Shaping a minibinder against an XRE-family helix-turn-helix protein

The target is a DNA-binding transcriptional regulator from Bacteroidota with an XRE-family helix-turn-helix domain: MIYICQFVVMAQFDRKIIGENIKALREASGLSQQDFSHLVEISRRSIANIEAGNGGNNLDLLDRISTFFNVKIADILKKEINLTLNFRENLLSYHKNNEPLLILLNKQPNITYAIKYKLLKSDFLDTPKEVNEIKSFFAQYGWKYLGTSISNALKREQDKIIVTRHELKRNTNIYSKTGKIIPTESQ

The starting binder, our first lead, has 67 residues: HPLTAEERRERQLEQMMEDIQQFAEALARIWRRRAAQGEATPESLQDLMEALAVYMQQQIERFLAAQ

In silico complex, binder last:
């Protein structure tokens, strides 16, 4: 006998923790919400609501998501999921026999992944860089992003990235990590 | 007809136990689905049992904090 128990169980979860963990898993995979929604067969609107902590999570959806990421349901329920830098690579290996999935996962990752898991994890922005130099940084991975995509995504990382103007080029922004610009003693 | 503090606590305990039972029943449905797909391994069962333990601990902590 199944009555309103699923609705009550979902009301007892900390939906904010679950949503933050699912967003972290998706971003560590380099997947957009749209691509992720297609891969797990959950609507994009539902994915957005779940990640924001506003969705009614049921355990069947959590099972589908955890199976896709090869993580435990318990890990999604706990505070702060621990992700390695190789999570995307491990996910590709885990799905190696699912050719339709591999086609989508083998695309270049979304710009959020490239910034959070490659650019910001390196020392490249320890000194100021313009967008074209950041494009060249991504080119070493075979990734080609529009300059506008890069600049827009960097604005979303305002707490980690300082935007200033290039002293010699007009209308050119330069980007560096917060707290990493060390003035030289020359001059 | 306001509930006494003791009646409120008893209702909260009962609700907690019902929530835990329903969570366990949902995990049993997941287990049966994994078994039907040929994916019912000892590790898969251990994962579900860990999820139940995490959920129970969270519900107990929530109950105690509400006292």
């Amino acid at each position: 006998m199944i009555y309103i128990c699923q609705f009550v169980v979902m009301a007892q979860f900390d939906r904010k923790i679950i949503g933050e963990n699912i967003k972290a898993l998706r971003e560590a995979s380099g997947l957009s919400q749209q691509d992720f929604s297609h891969l797990v067969e959950i609507s994009r609107r539902s994915i957005a609501n779940i990640e924001a902590g506003n969705g009614g999570n049921n355990l069947d959806l959590l099972d589908r998501i955890s199976t896709f990421f090869n993580v435990k349901i318990a890990d999604i329920l706990k505070k702060e999921i621990n992700l390695t830098l190789n999570f995307r690579e491990n996910l590709l290996s885990y799905h190696k026999n699912n050719e339709p999935l591999l086609i989508l996962l083998n695309k270049q990752p979304n710009i959020t992944y490239a910034i959070k898991y490659k650019l910001l994890k390196s020392d490249f922005l320890d000194t100021p860089k313009e967008v074209n130099e950041i494009k060249s940084f991504f080119a070493q991975y075979g990734w080609k992003y529009l300059g506008t995509s890069i600049s827009n995504a960097l604005k979303r990382e305002q707490d980690k990235i300082i935007v200033t103007r290039h002293e010699l080029k007009r209308n050119t922004n330069i980007y560096s990590k917060t707290g990493k610009i060390i003035p030289t003693e020359s001059q | 007809h306001p509930l006494t503090a003791e009646e409120r606590r008893e209702r909260q305990l009962e609700q907690m136990m019902e929530d835990i039972q329903q969570f366990a029943e949902a995990l049993a449905r997941i287990w049966r689905r994994r078994a039907a797909q040929g994916e019912a391994t000892p590790e898969s069962l251990q994962d579900l049992m860990e999820a139940l333990a995490v959920y129970m601990q969270q519900q107990i902590e929530r109950f105690l904090a509400a006292q």

Every structure and binding change here comes from a computational model judging predicted interfaces, not from measurement.

Two binder helices meet the site. Helix 1 gathers Phe23, Ala26, Leu27 and Ile30 around the target's hydrophobic Leu59, and sends Arg33 and Arg34 toward an acidic target pair, Asp60 and Asp63. Helix 2 lies along target Ile73, Ala74 and Leu77, flanked by target Lys72 and Lys78.

What happens if we give the binder p.Gln22Pro + p.Ala51Glu + p.Tyr55His? Predicted binding is far weaker, and no reliable complex emerges. Binder Ala51 had rested against target Ile73 and Ala74, where a charged glutamate may fit badly. The other two positions had no stable contacts, though proline could disrupt helix 1.

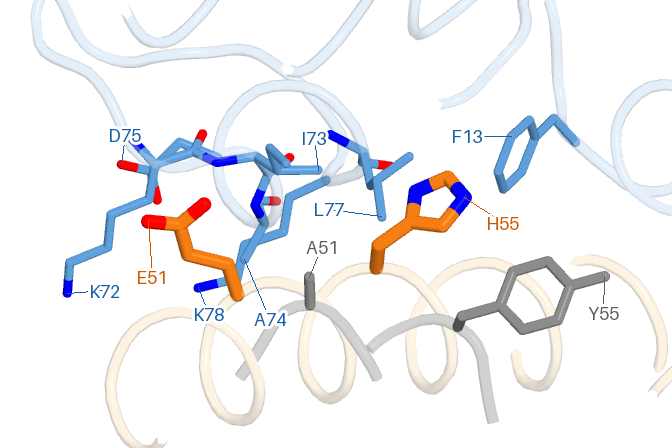
Binder p.Ala51Glu + p.Tyr55His is overlaid on the earlier pose near target Phe13, Ile73 and Ala74, with old side chains gray, new ones orange and target residues blue. Dashes in these pictures mark polar contacts in a single prediction; the text counts only contacts that most of the models share.

How about p.Phe23Leu + p.Arg33Glu? This mutant is a much poorer predicted binder and cannot be placed with confidence. Binder Arg33 had formed salt bridges with target Asp60 and Asp63, which would probably repel glutamate. Leucine also offers target Leu59 less surface than phenylalanine, so either replacement could contribute.

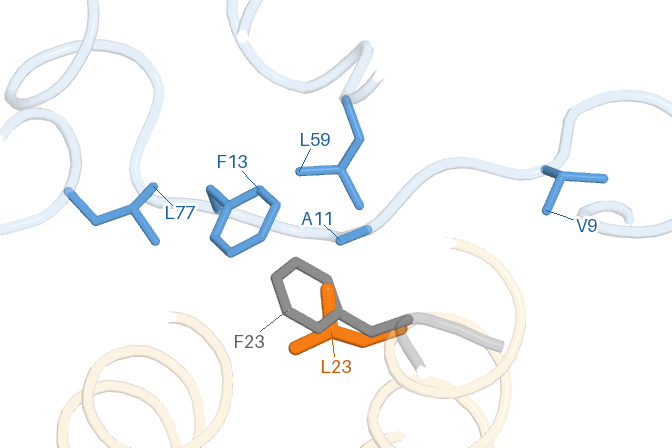
Binder p.Phe23Leu appears with target Phe13, Leu59 and Leu77.

What would you expect from p.Phe23Val + p.Leu27His + p.Gln58Thr? The set is predicted to impair binding severely, leaving the pose uncertain. Two hydrophobic partners of target Leu59 become smaller or more polar, and threonine may be too short for the hydrogen bond that binder Gln58 made to the backbone of target Leu77.

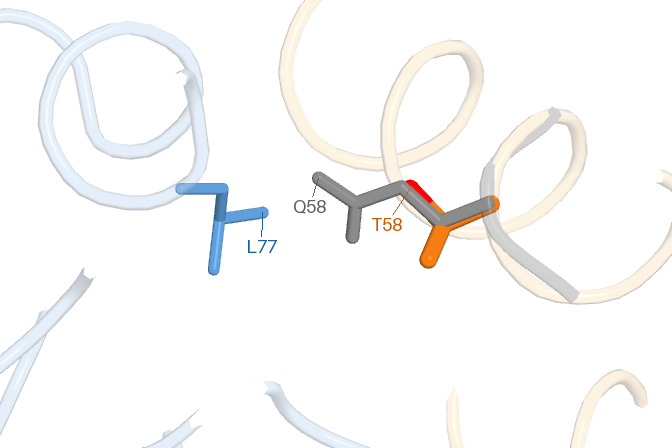
Binder p.Gln58Thr is superimposed on the earlier pose beside target Leu77.

Where does p.Phe23Ile + p.Tyr55Val take us? Predicted binding is weaker. The binder shifts, and its Val55 finds target Phe13, but its Ile23 only grazes target Leu59. Isoleucine is still hydrophobic, so the shape and reach of the lost ring may matter.

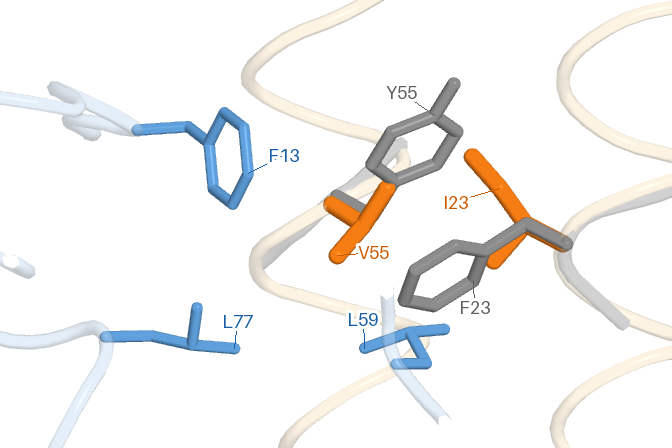
Binder p.Phe23Ile + p.Tyr55Val is shown in the new pose with target Phe13, Leu59 and Leu77.

Does helix 2 gain or lose from p.Glu50Lys + p.Tyr55Arg? The pair is predicted to destabilize the complex. Reversing the charge at binder position 50 removes salt bridges to target Lys72 and Lys78. In the shifted pose, binder Arg55 and Arg62 both pair with target Asp14, apparently without repaying that loss.

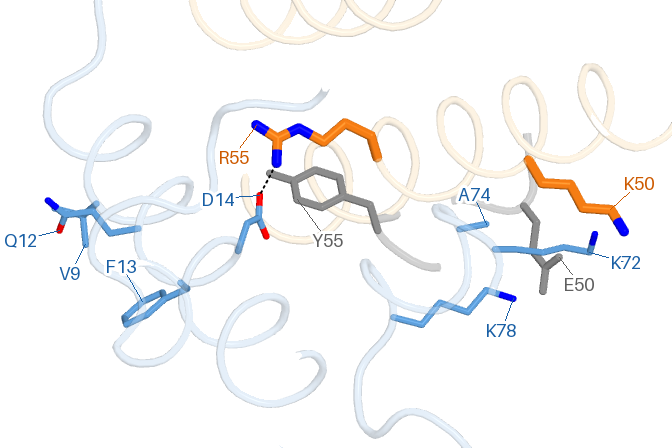
Binder p.Glu50Lys + p.Tyr55Arg appears with target Asp14, Lys72 and Lys78.

What follows from p.Phe23Gly + p.Leu27Val? We get a poorer predicted binder, so the starting design remains the current lead. Both shortened residues hardly reach target Leu59. As the binder moves, its Ala26 loses that leucine too, and salt bridges to target Asp60 and Lys72 disappear. Binder Tyr55 picks up target Leu59, seemingly an inadequate substitute.

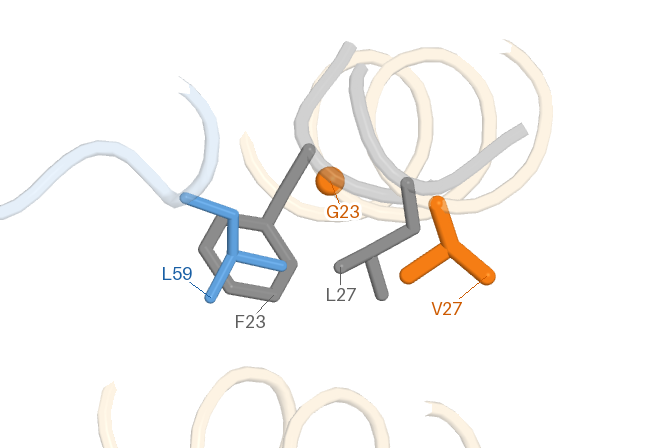
Binder p.Phe23Gly + p.Leu27Val is drawn in the new pose beside target Leu59.

How does p.Gln15Ile + p.Gln58Arg fare? Predicted binding is far stronger, and this mutant becomes the current lead. Binder Arg58 keeps the hydrogen bond to the backbone of target Leu77, lies against target Phe13 and Ile17, and forms a salt bridge with target Asp14. A long hydrocarbon stem with a charged tip suits such a mixed patch. The pose also adjusts, bringing binder Gln22 to the backbone of target Val9 and binder Phe23 to target Met10. Binder position 15 makes no lasting contact before or after, so arginine is the likelier cause, though it is never tested alone.

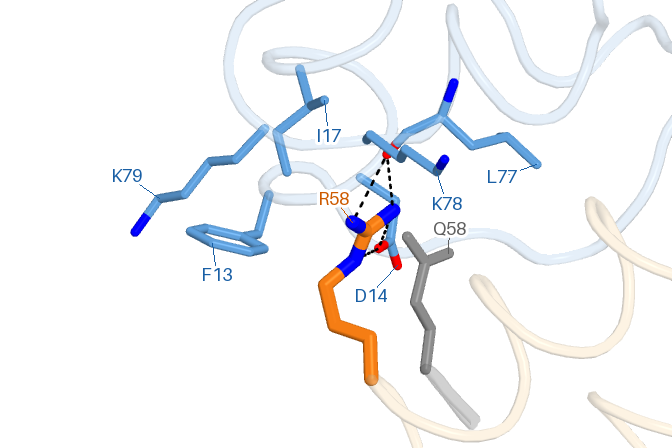
Binder p.Gln58Arg is shown among target Phe13, Asp14, Ile17 and Leu77.

What does p.Pro2Asn + p.Glu10Gln do to this new lead? Predicted binding is essentially unchanged, and neither replacement is kept. Binder position 2 lies in a loop and position 10 in helix 1, and neither holds on to the target in either form.

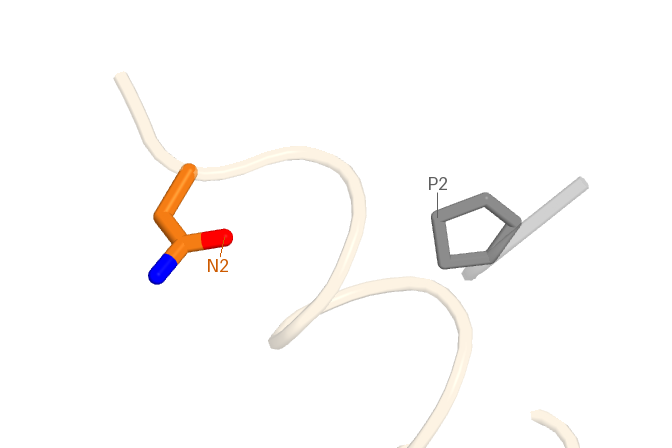
Binder p.Pro2Asn is shown with no target residue near enough to draw.

And if we try p.Leu27Phe + p.Arg34Ile + p.Ala51Thr? These are predicted to destabilize the complex greatly, and no dependable pose results. Isoleucine cannot reproduce the salt bridge from binder Arg34 to target Asp63. The other two replacements add bulk beside target Leu59, Ile73 and Ala74, where room may be limited.

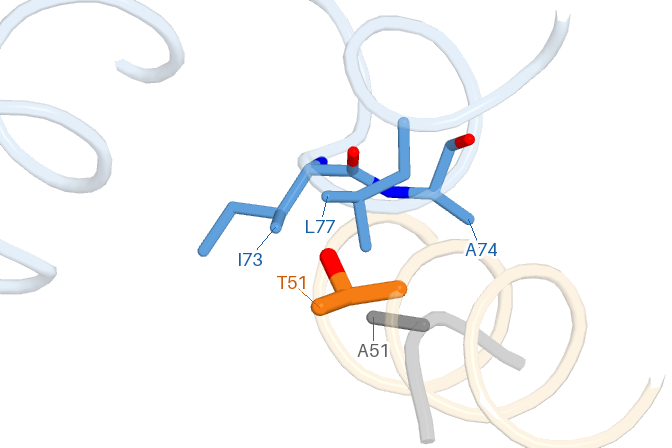
Binder p.Ala51Thr is laid onto the earlier pose near target Ile73, Ala74 and Leu77.

Which way does p.Asp19Ser + p.Ile30Val + p.Val54Ile go? It is predicted to improve binding, and all three replacements enter the current lead. Binder Asp19 only brushed target Val9, whereas the small serine hydrogen-bonds to its backbone. Binder Val30 retains contact with target Leu59 and Asp63, while position 54 keeps target Lys78 and trades target Leu77 for Ala74. The new hydrogen bond is a plausible explanation, but we cannot divide the credit.

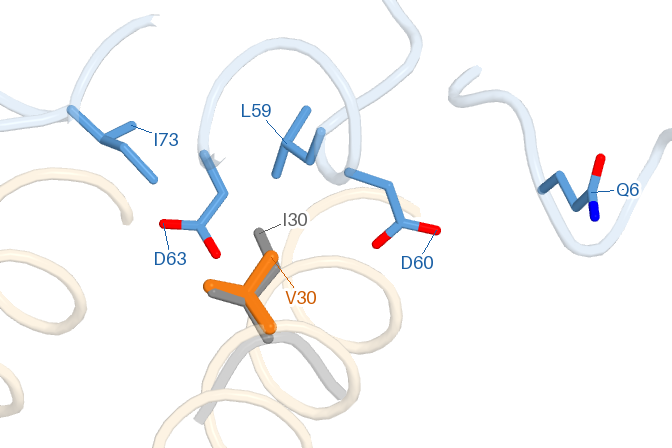
Binder p.Ile30Val appears beside target Leu59, Asp60 and Asp63.

What do you make of p.Gln22Gly + p.Phe23Val + p.Arg34Gln? The result is a far poorer predicted binder with no trustworthy placement. Glycine removes the side chain that bonded to the backbone of target Val9, and glutamine lacks the charge that paired with target Asp63. Valine probably cannot span target Val8, Met10, Leu59 and Leu77 as binder Phe23 did.

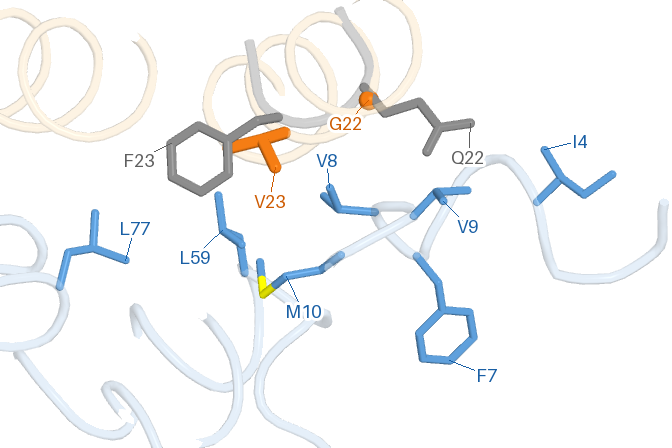
Binder p.Gln22Gly + p.Phe23Val is overlaid on the earlier pose with target Val8, Val9, Met10 and Leu59.

How does helix 1 take p.Ala26Val + p.Arg29Leu? Predicted binding is weaker. Binder Val26 keeps target Leu59 and adds target Gln6 and Val8. Binder Leu29 also meets that glutamine, but gives up arginine's hydrogen bond to the backbone of target Cys5, and binder Tyr55 leaves target Asp14. The added packing may be worth less than the contacts lost.

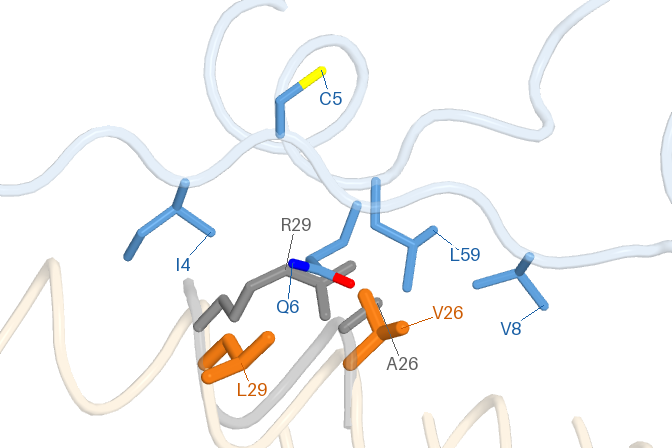
Binder p.Ala26Val + p.Arg29Leu is drawn with target Cys5, Gln6, Val8 and Leu59.

What about two leucines, p.Ala51Leu + p.Arg58Leu? They are predicted to impair binding sharply. Binder Leu58 keeps only target Phe13, losing Asp14, Ile17 and Leu77. Binder Leu51 reaches target Leu77 as well as its old partners, but its bulk may help displace the binder, whose Ser19 and Gln22 lose their hydrogen bonds to target Val9.

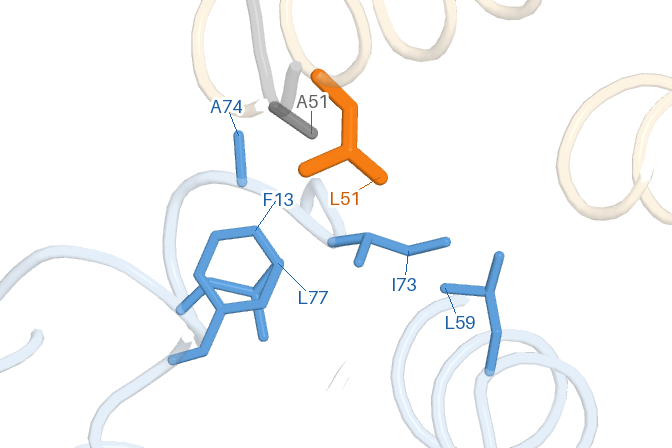
Binder p.Ala51Leu is shown near target Ile73, Ala74 and Leu77.

How would you rank p.Ser19Val + p.Tyr55Val + p.Gln59Tyr? Predicted binding is much weaker than the current lead's. Binder Val19 touches target Phe7 but has no hydroxyl for the backbone of target Val9, which binder Gln22 also releases. Binder Val55 scarcely reaches target Met10 and Asp14, where tyrosine had rested, and position 59 exchanges a hydrogen bond to that aspartate for contact with the methionine. Lost polar contacts may again outweigh new packing.

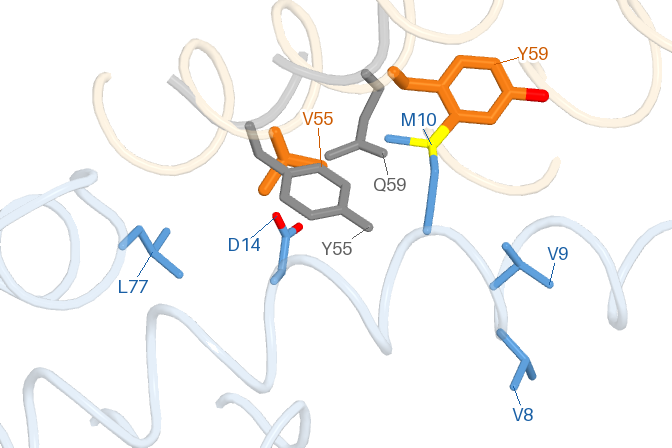
Binder p.Tyr55Val + p.Gln59Tyr appears with target Met10, Asp14 and Leu77.

What comes of p.Arg58Lys + p.Gln59Glu + p.Arg62Met? The combination is predicted to destabilize the complex severely. All three original residues engaged target Asp14, and none of their successors does, settling near target Gln12 as the pose shifts. Lysine preserves one positive charge, but removing another and adding glutamate probably makes this stretch a poor match for aspartate.

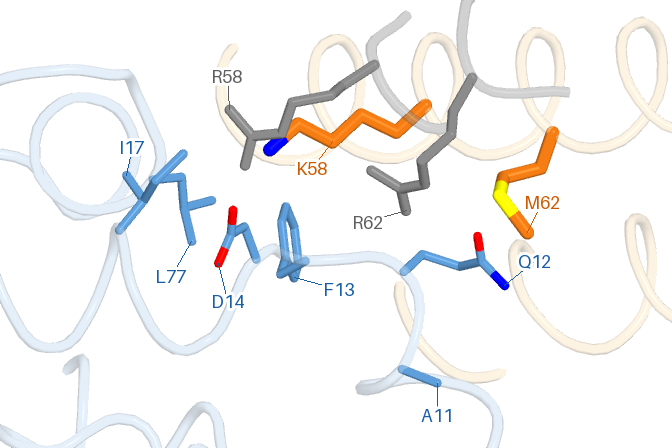
Binder p.Arg58Lys + p.Arg62Met is drawn with target Gln12, Phe13 and Asp14.

The best design overall therefore carries p.Gln15Ile + p.Asp19Ser + p.Ile30Val + p.Val54Ile + p.Gln58Arg. It is a far better predicted binder than the start, with a confidently modelled interface.

Its sequence is: HPLTAEERRERQLEIMMESIQQFAEALARVWRRRAAQGEATPESLQDLMEALAIYMQRQIERFLAAQ

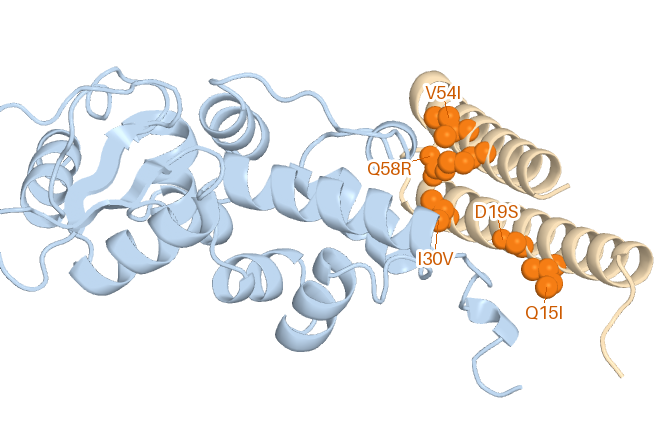
The whole final complex shows the target in pale blue and the binder in pale orange, with side chains that differ from the start as orange spheres.

So what does this target want? Since replacements always came in groups, preferences at single positions are inferences. On binder helix 1, the predictions favor aromatic Phe23, small Ala26 and aliphatic Leu27 and Val30 around target Leu59. Beside these they favor hydrogen bonds to the target backbone from binder Ser19, Gln22 and Arg29, and positive Arg33 and Arg34 facing the target's acidic Asp60 and Asp63.

On binder helix 2, they favor Asp47 and Glu50 near the target's lysines, small Ala51 and hydrophobic Ile54. They also favor a long, positive Arg58 across target Phe13, Asp14 and Ile17, supported by binder Tyr55, Gln59 and Arg62. They argue against shrinking binder position 23, enlarging position 51, reversing paired charges, and giving up hydrogen bonds or salt bridges for extra hydrophobic contact.